# Mutating a minibinder against phosphoenolpyruvate guanylyltransferase

The target is phosphoenolpyruvate guanylyltransferase from Nocardiaceae.

Target sequence: MSAVNHPGSARRGPWVAVIPQRDITSAKSRLLLRPEARQAVVRAMFRDTVSAVQVASQVQAVVVVVDRIQDAAHVRSPGVLPLILPDARGINDALREGGRRARELWPDCRLAGLPADLPSLRSEDLDVALNVAGRHARTFVADRRREGTSLLTAAEGIDLDPKFGGPSRRAHLASGAVETLVPDIESLRRDVDDLDDLLDAAMGETGAALRAVLGSLGHPFDSTSERQIFAYHSVMQ

Starting binder: SDEEFREDLIEFLELVKEDPPEAQKEYLKSLFKDAKRIVKNEEVYEKIKEILLKFAEELYEKHGVDFEDLIKEIKQ

This is the structural model for those sequences.
């Protein structure tokens, strides 16, 4: 009885998100953290990204593509399904295979590919981007540096055709995807790739998982501390 | 390795026992598809099938979740 979902819930949407997270033990070396702290931050960002995507009103399900079953445990939730792909040949292969799994389960779905490093993502910003994406065969959203990609979409029956890695904004343009240029989706553009990004995130709003990890790390990630890369190096080295 | 996959699977299934029954069903379906693709050692694969069947039967007994199609597929 209590487990029955009502038909017509406002959360029925056409999109299935695909979120790859690979190489947790070695990922994000540019964060400049000790391995245990770096891995905790990577896991926290993955969890915050998945949590924000999952609750977006237009997203019906999330496929997480990981190397090991245990990596999916960190983000498990109803509507979040694992695809275990230990032999993936990079993020683009993971996105393609995740899209295939999504279409196997939901044949008529639209696909939304996102990286796992958007700890500040607000579900409302994703919904705005997905609403615009609904008008096109393929779209993408650039990161705040206008070099990478934080969202790539594909309509029903169309493959993502992902070109992540390197200067992916230019690659997605060249592939024919339409760039989404609407204002006020800034949380969707705030990927975290290096220490400066992480310190910037620590000063702002993030999801609960990253905030908890940053709190356990203390200075310089304390919200009352000024960001100082040199102070961090002294403490963490 | 195939043994690491089996061990990770056991650990994951212990973690999800308190999740909603329909989520547990979705996990089993997805992980069986993954096991079929990933696991090459026949002996390890047979042990994984036994693990999934036991989990599915317990879920049916406890919550009435119907796994008939999955059970038939695993027993092939």
């Amino acid at each position: 009885m209590s487990a029955v979902n009502h038909p017509g819930s406002a959360r029925r949407g056409p999109w299935v998100a695909v979120i790859p997270q690979r190489d947790i033990t070695s990922a994000k070396s540019r964060l400049l953290l000790r391995p245990e702290a770096r891995q905790a931050v990577v896991r926290a960002m993955f969890r915050d990204t998945v949590s924000a995507v999952q609750v977006a009103s237009q997203v019906q399900a999330v496929v997480v593509v990981v190397d090991r079953i245990q990596d999916a445990a960190h983000v498990r939730s109803p509507g979040v399904l694992p695809l275990i792909l230990p032999d993936a040949r990079g993020i683009n292969d993971a996105l393609r295979e995740g899209g295939r799994r999504a279409r196997e389960l939901w044949p008529d779905c639209r696909l939304a590919g996102l990286p796992a490093d958007l700890p500040s993502l607000r579900s409302e910003d994703l919904d705005v981007a997905l609403n615009v994406a609904g008008r096109h065969a393929r779209t993408f959203v650039a990161d705040r540096r206008r070099e990478g990609t934080s969202l790539l979409t594909a309509a029903e029956g169309i493959d993502l055709d992902p070109k992540f890695g390197g200067p992916s904004r230019r690659a997605h343009l060249a592939s024919g995807a339409v760039e989404t240029l609407v204002p006020d989706i800034e949380s969707l553009r705030r990927d975290v790739d290096d220490l400066d990004d992480l310190l910037d995130a620590a000063m702002g709003e993030t999801g609960a998982a990253l905030r908890a990890v940053l709190g356990s790390l203390g200075h310089p990630f304390d919200s009352t501390s000024e960001r100082q890369i040199f102070a961090y190096h002294s403490v963490m080295q | 390795s195939d043994e690491e996959f089996r061990e990770d699977l056991i650990e994951f299934l212990e973690l999800v026992k308190e999740d909603p029954p329909e989520a547990q069903k979705e996990y089993l379906k997805s992980l069986f598809k993954d096991a079929k693709r990933i696991v090459k050692n026949e002996e390890v694969y047979e042990k994984i099938k036994e693990i999934l069947l036991k989990f599915a039967e317990e879920l049916y007994e406890k919550h009435g979740v119907d796994f008939e199609d999955l059970i038939k597929e695993i027993k092939q």

Every structure and outcome here is a computed prediction, not a laboratory measurement.

## Trial 1

Problem. Binder F12 rests against target I69 and A73. Binder D34 touches target I84, hydrogen-bonds to its backbone and forms a salt bridge with target R101. How do F12Q and D34M fare together?

Solution. The calculation strongly disfavors them and finds no reliable placement for the binder. Removing both an aromatic ring and a carboxylate probably costs too much, though their shares cannot be separated.

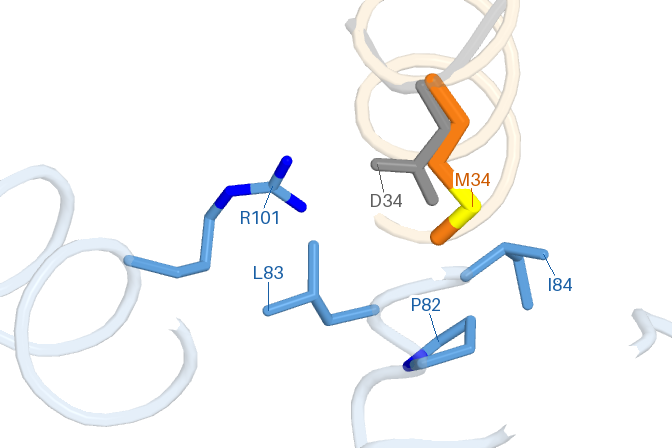
D34M overlaid on the earlier pose, with the old side chain gray, the new one orange and target P82, L83, I84 and R101 blue. Only one of the repeated predictions is pictured each time, with dashes for its possible hydrogen bonds; the description keeps to bonds found in a majority of the models.

## Trial 2

Problem. In the starting design, F12L keeps a hydrophobic group beside target I69 and A73, and D34E keeps an acid beside target I84 and R101. What happens?

Solution. This pair ranks far lower, again without a dependable pose. Preserving chemical class is not enough here, which suggests that shape or reach matters at one or both positions.

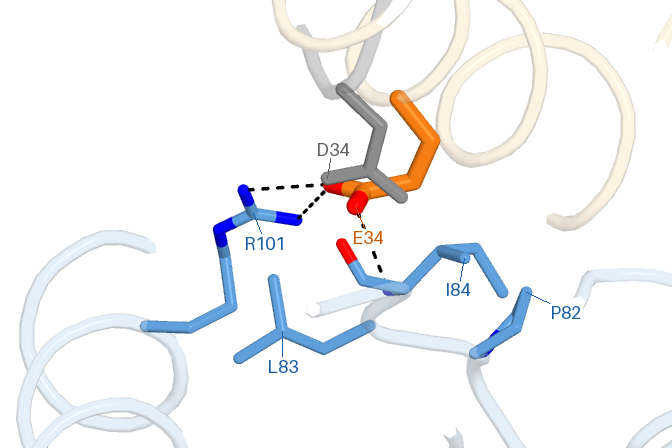
D34E with target P82, L83, I84 and R101.

## Trial 3

Problem. On the binder's first helix, L9 touches target I69. On its second, R37 hydrogen-bonds to the backbone of target I84, near the like-charged target R101. What do L9K and R37A do?

Solution. The variant comes out far behind the starting design and cannot be placed with confidence. A charge beside hydrophobic I69, the loss of the arginine's hydrogen bond, or both may outweigh any relief from repulsion.

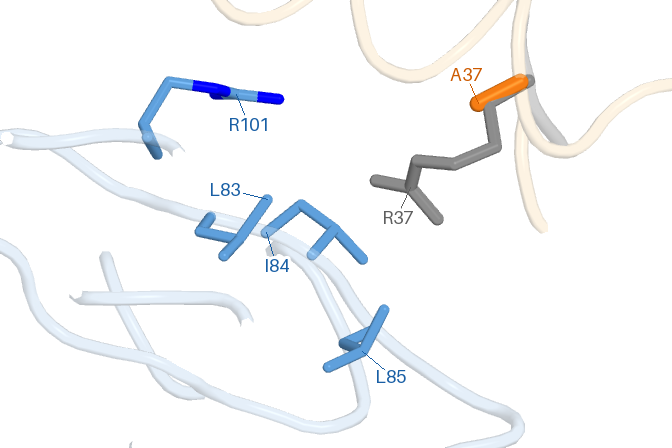
R37A overlaid on the earlier pose, with target L83, I84, L85 and R101.

## Trial 4

Problem. Binder D8 forms a salt bridge with target R68, touches target I69 and Q70, and shares a backbone hydrogen bond with Q70. Binder E22, in the second helix, has no steady target contact. How do D8E and E22G compare with the start?

Solution. They are favored by the calculation, and both carry forward. E8 keeps the salt bridge, lies against all three target residues and hydrogen-bonds to the I69 backbone, while binder A23 gains contact with target P78. The longer acid may fit better, or glycine may let the second helix settle differently.

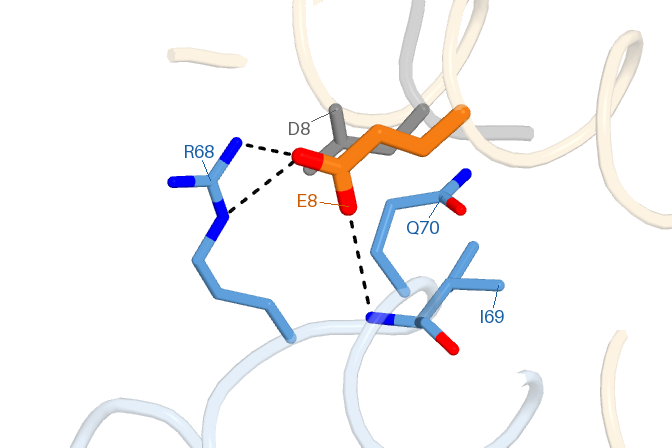
D8E with target R68, I69 and Q70.

## Trial 5

Problem. In the binder's second helix, S30 hydrogen-bonds to target R101 and the backbone of target P82, while K33 leans on R101. What follows from S30V and K33M?

Solution. The variant ranks higher and becomes the best design so far. V30 sits against P82, and M33 against R101. Binder L15 and Y27 gain target contacts, while V16 and L31 lose theirs. Valine plausibly suits the nonpolar proline ring, and methionine may help by touching arginine without lysine's repelling charge.

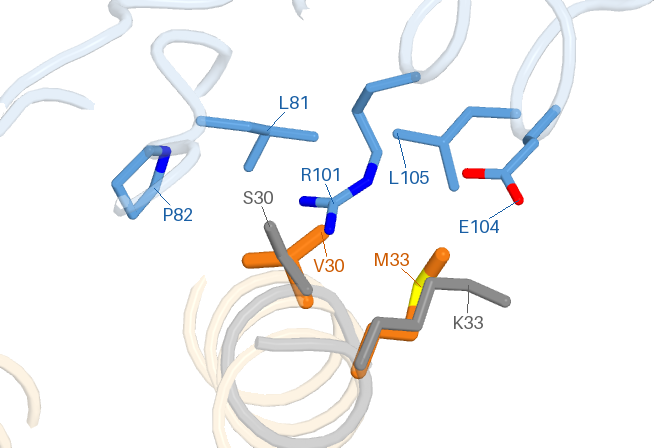
S30V and K33M with target L81, P82, R101, E104 and L105.

## Trial 6

Problem. Binder I38, in the second helix, contacts target I84 and P86, while binder F67 lies in a loop with no lasting target contact. Where do I38L and F67T rank?

Solution. They come out ahead in the prediction and join the best design so far. L38 touches the same two residues, and T67 makes no steady contact. Leucine may fit the hydrophobic patch better, but the contacts do not explain the gain or assign it to either mutation.

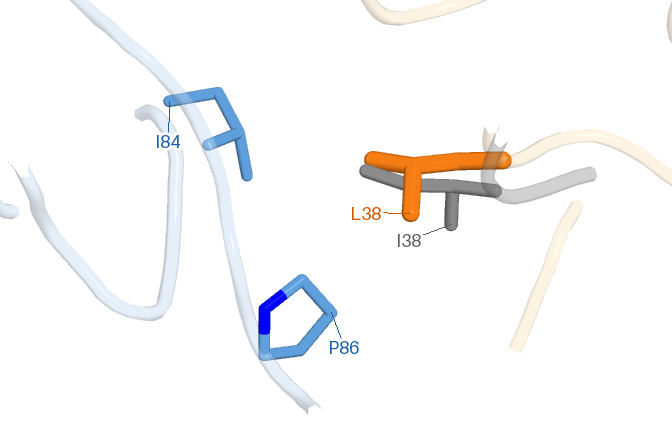
I38L with target I84 and P86.

## Trial 7

Problem. Binder loop residue D19 forms a salt bridge with target R76. Binder Y27 lies against target R76, L81 and P82 and hydrogen-bonds to the target backbone at S77 and V80. What is the effect of D19H and Y27L?

Solution. The pair is computed to be highly unfavorable. H19 has no steady partner, L27 reaches only L81, and the binder shifts so that its E8 pairs with target R76 instead of R68. The acid, the tyrosine's ring and hydroxyl, or both residues probably hold the binder in register.

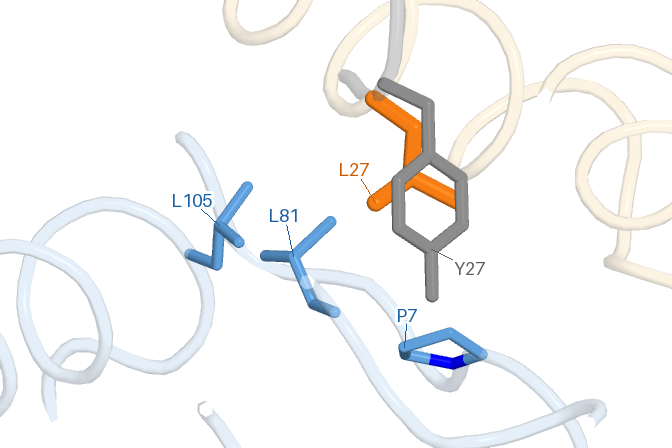
Y27L with target P7, L81 and L105, the old binder overlaid on the new pose.

## Trial 8

Problem. Binder V30 touches target L81 and P82. Binder D34 touches target L83 and I84, bonds to the I84 backbone and pairs with target R101. How do V30Q and D34Y fare?

Solution. They rank far below the best design so far, and no trustworthy pose emerges. Glutamine brings a polar group to a nonpolar patch, and bulky tyrosine cannot form the salt bridge, so either could be responsible.

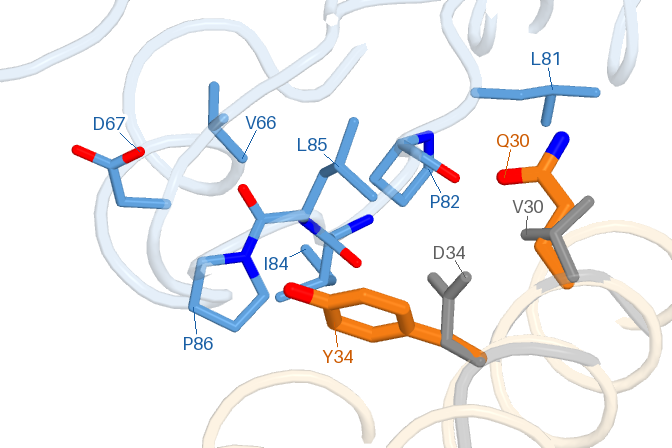
V30Q and D34Y overlaid on the earlier pose, with target residues including L81, P82 and I84.

## Trial 9

Problem. Two residues of the binder's first helix meet target R76: L15 through packing and a backbone hydrogen bond, and E18 through a salt bridge. What do L15E and E18V do?

Solution. The ranking is about level, and neither mutation is kept. E15 retains the backbone bond, while V18 only grazes R76. Binder V16 and L31 gain contacts with target R76 and I69 respectively, and binder Y27 loses target P82. The E18 salt bridge seems dispensable, or else the new contacts compensate.

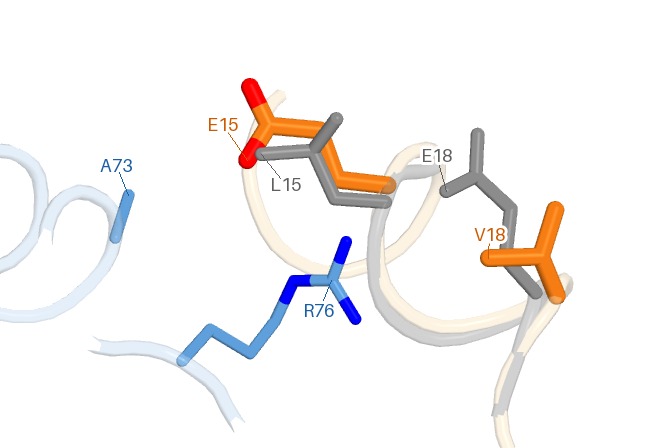
L15E and E18V with target A73 and R76.

## Trial 10

Problem. Binder F12 covers target I69, A73 and R76, while binder L31, within the second helix, just brushes I69. What happens with F12A and L31P?

Solution. The variant falls far behind in the prediction, with its placement uncertain. Alanine cannot cover the same surface as a ring, and proline tends to disrupt helices, so the cause may lie in the interface, the fold or both.

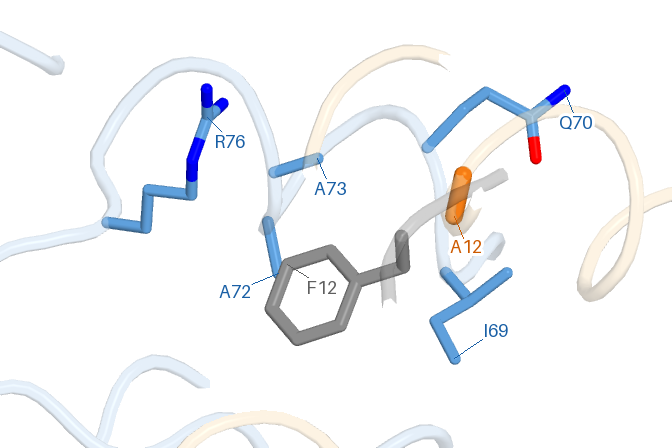
F12A with target I69, Q70, A72, A73 and R76.

## Trial 11

Problem. Binder E8 pairs with target R68, touches target I69 and Q70, and bonds to the I69 backbone. Binder E26 skims target G79 and L81. Where do E8R and E26D rank?

Solution. They roughly tie with the best design so far, which stays unchanged. R8 keeps only the packing against I69, D26 touches L81, and binder F12, L15 and Y27 lose some contact. The contacts do not explain this tolerance, but the salt bridge to R68 appears not to be essential.

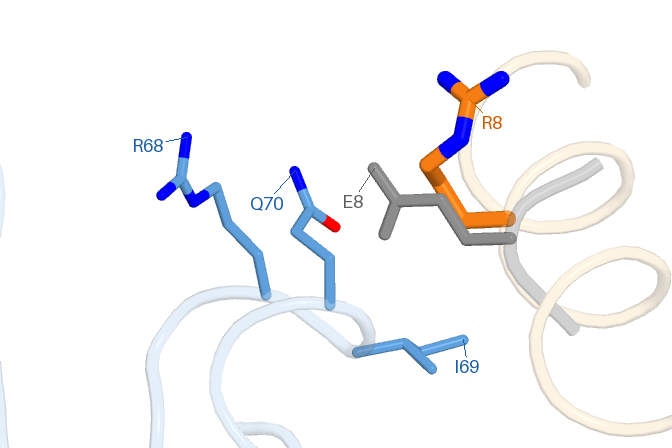
E8R with target R68, I69 and Q70.

## Trial 12

Problem. Binder V30 sits on target L81 and P82, and binder M33 on target R101 and E104. What follows from V30F and M33R?

Solution. They are heavily disfavored by the calculation. Yet F30 reaches target V63, L81, P82, R101, L105 and W106, and R33 forms a salt bridge with E104. Elsewhere, binder E8 loses its bond to the target I69 backbone, and binder K29 leaves target L105. The ring may crowd the site, or the new positive charge may repel R101. Added contacts do not guarantee a higher rank.

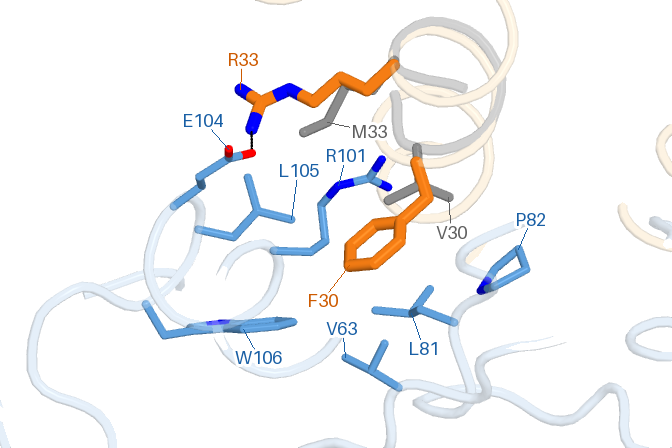
V30F and M33R with target V63, L81, P82, R101, E104, L105 and W106.

## Trial 13

Problem. Binder R37 hydrogen-bonds to the backbone of target I84, and binder L38 rests on target I84 and P86. How do R37Y and L38N fare?

Solution. The variant ranks far lower and adopts a different pose. Y37 finds no steady partner, and N38 makes only glancing contact with target R76. The original pair probably fastens this part of the helix to the target strand, combining a hydrogen bond with nonpolar packing.

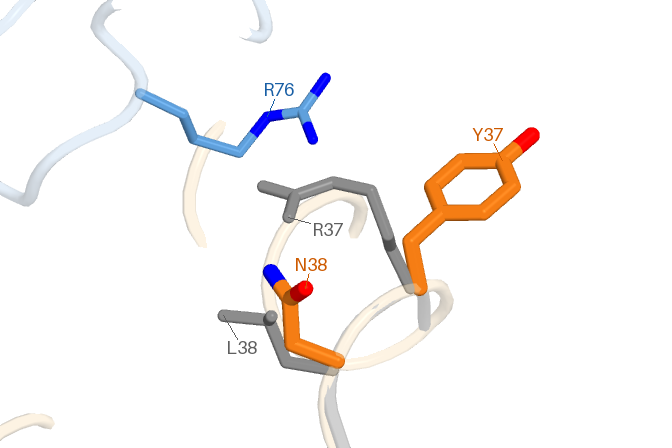
R37Y and L38N with target R76, the old binder overlaid on the new pose.

## Trial 14

Problem. Binder F12 spans target I69, A73 and R76, while binder R37 bonds to the target I84 backbone near target R101. What is the effect of F12L and R37Q?

Solution. The pair is computed to be unfavorable. L12 keeps I69 and A73 but misses R76, and Q37 trades the backbone bond for faint contacts. Binder E8 also loses its salt bridge and hydrogen bond. Shorter reach at either mutated position may be the cause. Because a pose survives with F12L here, D34E may have contributed to the larger drop in trial 2, although the parent designs differ.

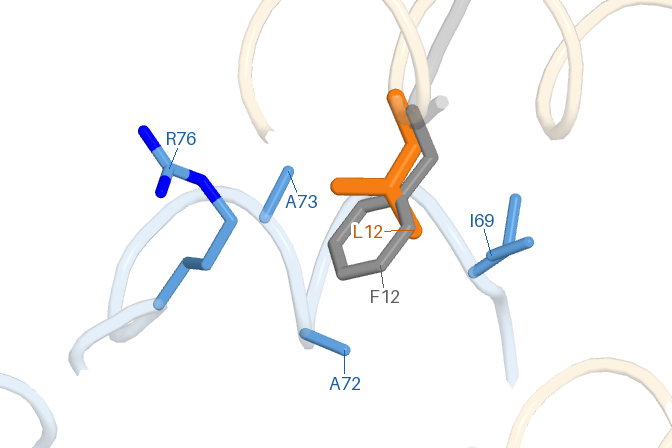
F12L with target I69, A72, A73 and R76.

## Trial 15

Problem. Binder L15 touches target R76 and shares a backbone hydrogen bond with it, while binder E18 pairs with its charge. What do L15M and E18G do?

Solution. They come out far behind in the prediction, with no reliable pose. Trial 9 gives up the same salt bridge without a clear penalty, so likelier causes are glycine loosening the first helix or methionine fitting poorly.

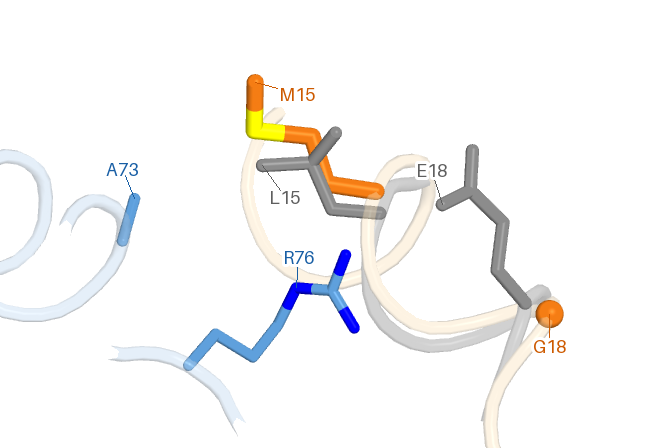
L15M and E18G overlaid on the earlier pose, with target A73 and R76.

## What this target wants from a binder

The best design overall comes from trial 6 and carries D8E, E22G, S30V, K33M, I38L and F67T. It ranks far above the start, and its interface is predicted with confidence.

Final binder: SDEEFREELIEFLELVKEDPPGAQKEYLKVLFMDAKRLVKNEEVYEKIKEILLKFAEELYEKHGVDTEDLIKEIKQ

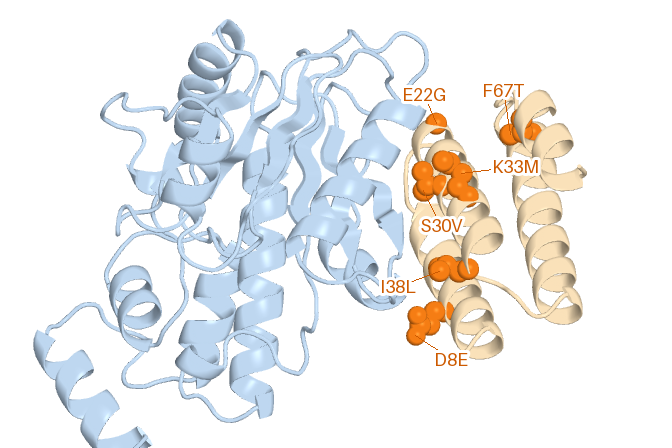
The whole final complex, with the target pale blue, the binder pale orange and side chains that differ from the start as orange spheres.

On the binder's first helix, the predictions favor hydrophobic F5, L9 and F12 around target I69, with the ring at position 12 also reaching target A73 and R76. They favor an acid at binder position 19 for R76, and tyrosine at 27 to combine packing with bonds to the target backbone. The acids at binder positions 8 and 18 appear more negotiable.

Further along the second helix, the preferred binder has a small hydrophobic residue at 30 against target L81 and P82, and uncharged methionine at 33 beside target R101. Binder D34 and R37 bond to the target I84 backbone, D34 also pairs with R101, and binder L38 covers target I84 and P86.

The predictions disfavor variants that shrink binder F12 or Y27, replace D34 or R37, put polar groups at 9 or 38, place glutamine or a bulky ring at 30, or introduce proline at 31 or glycine at 18. Every trial changes two residues, so each single-position preference remains an inference.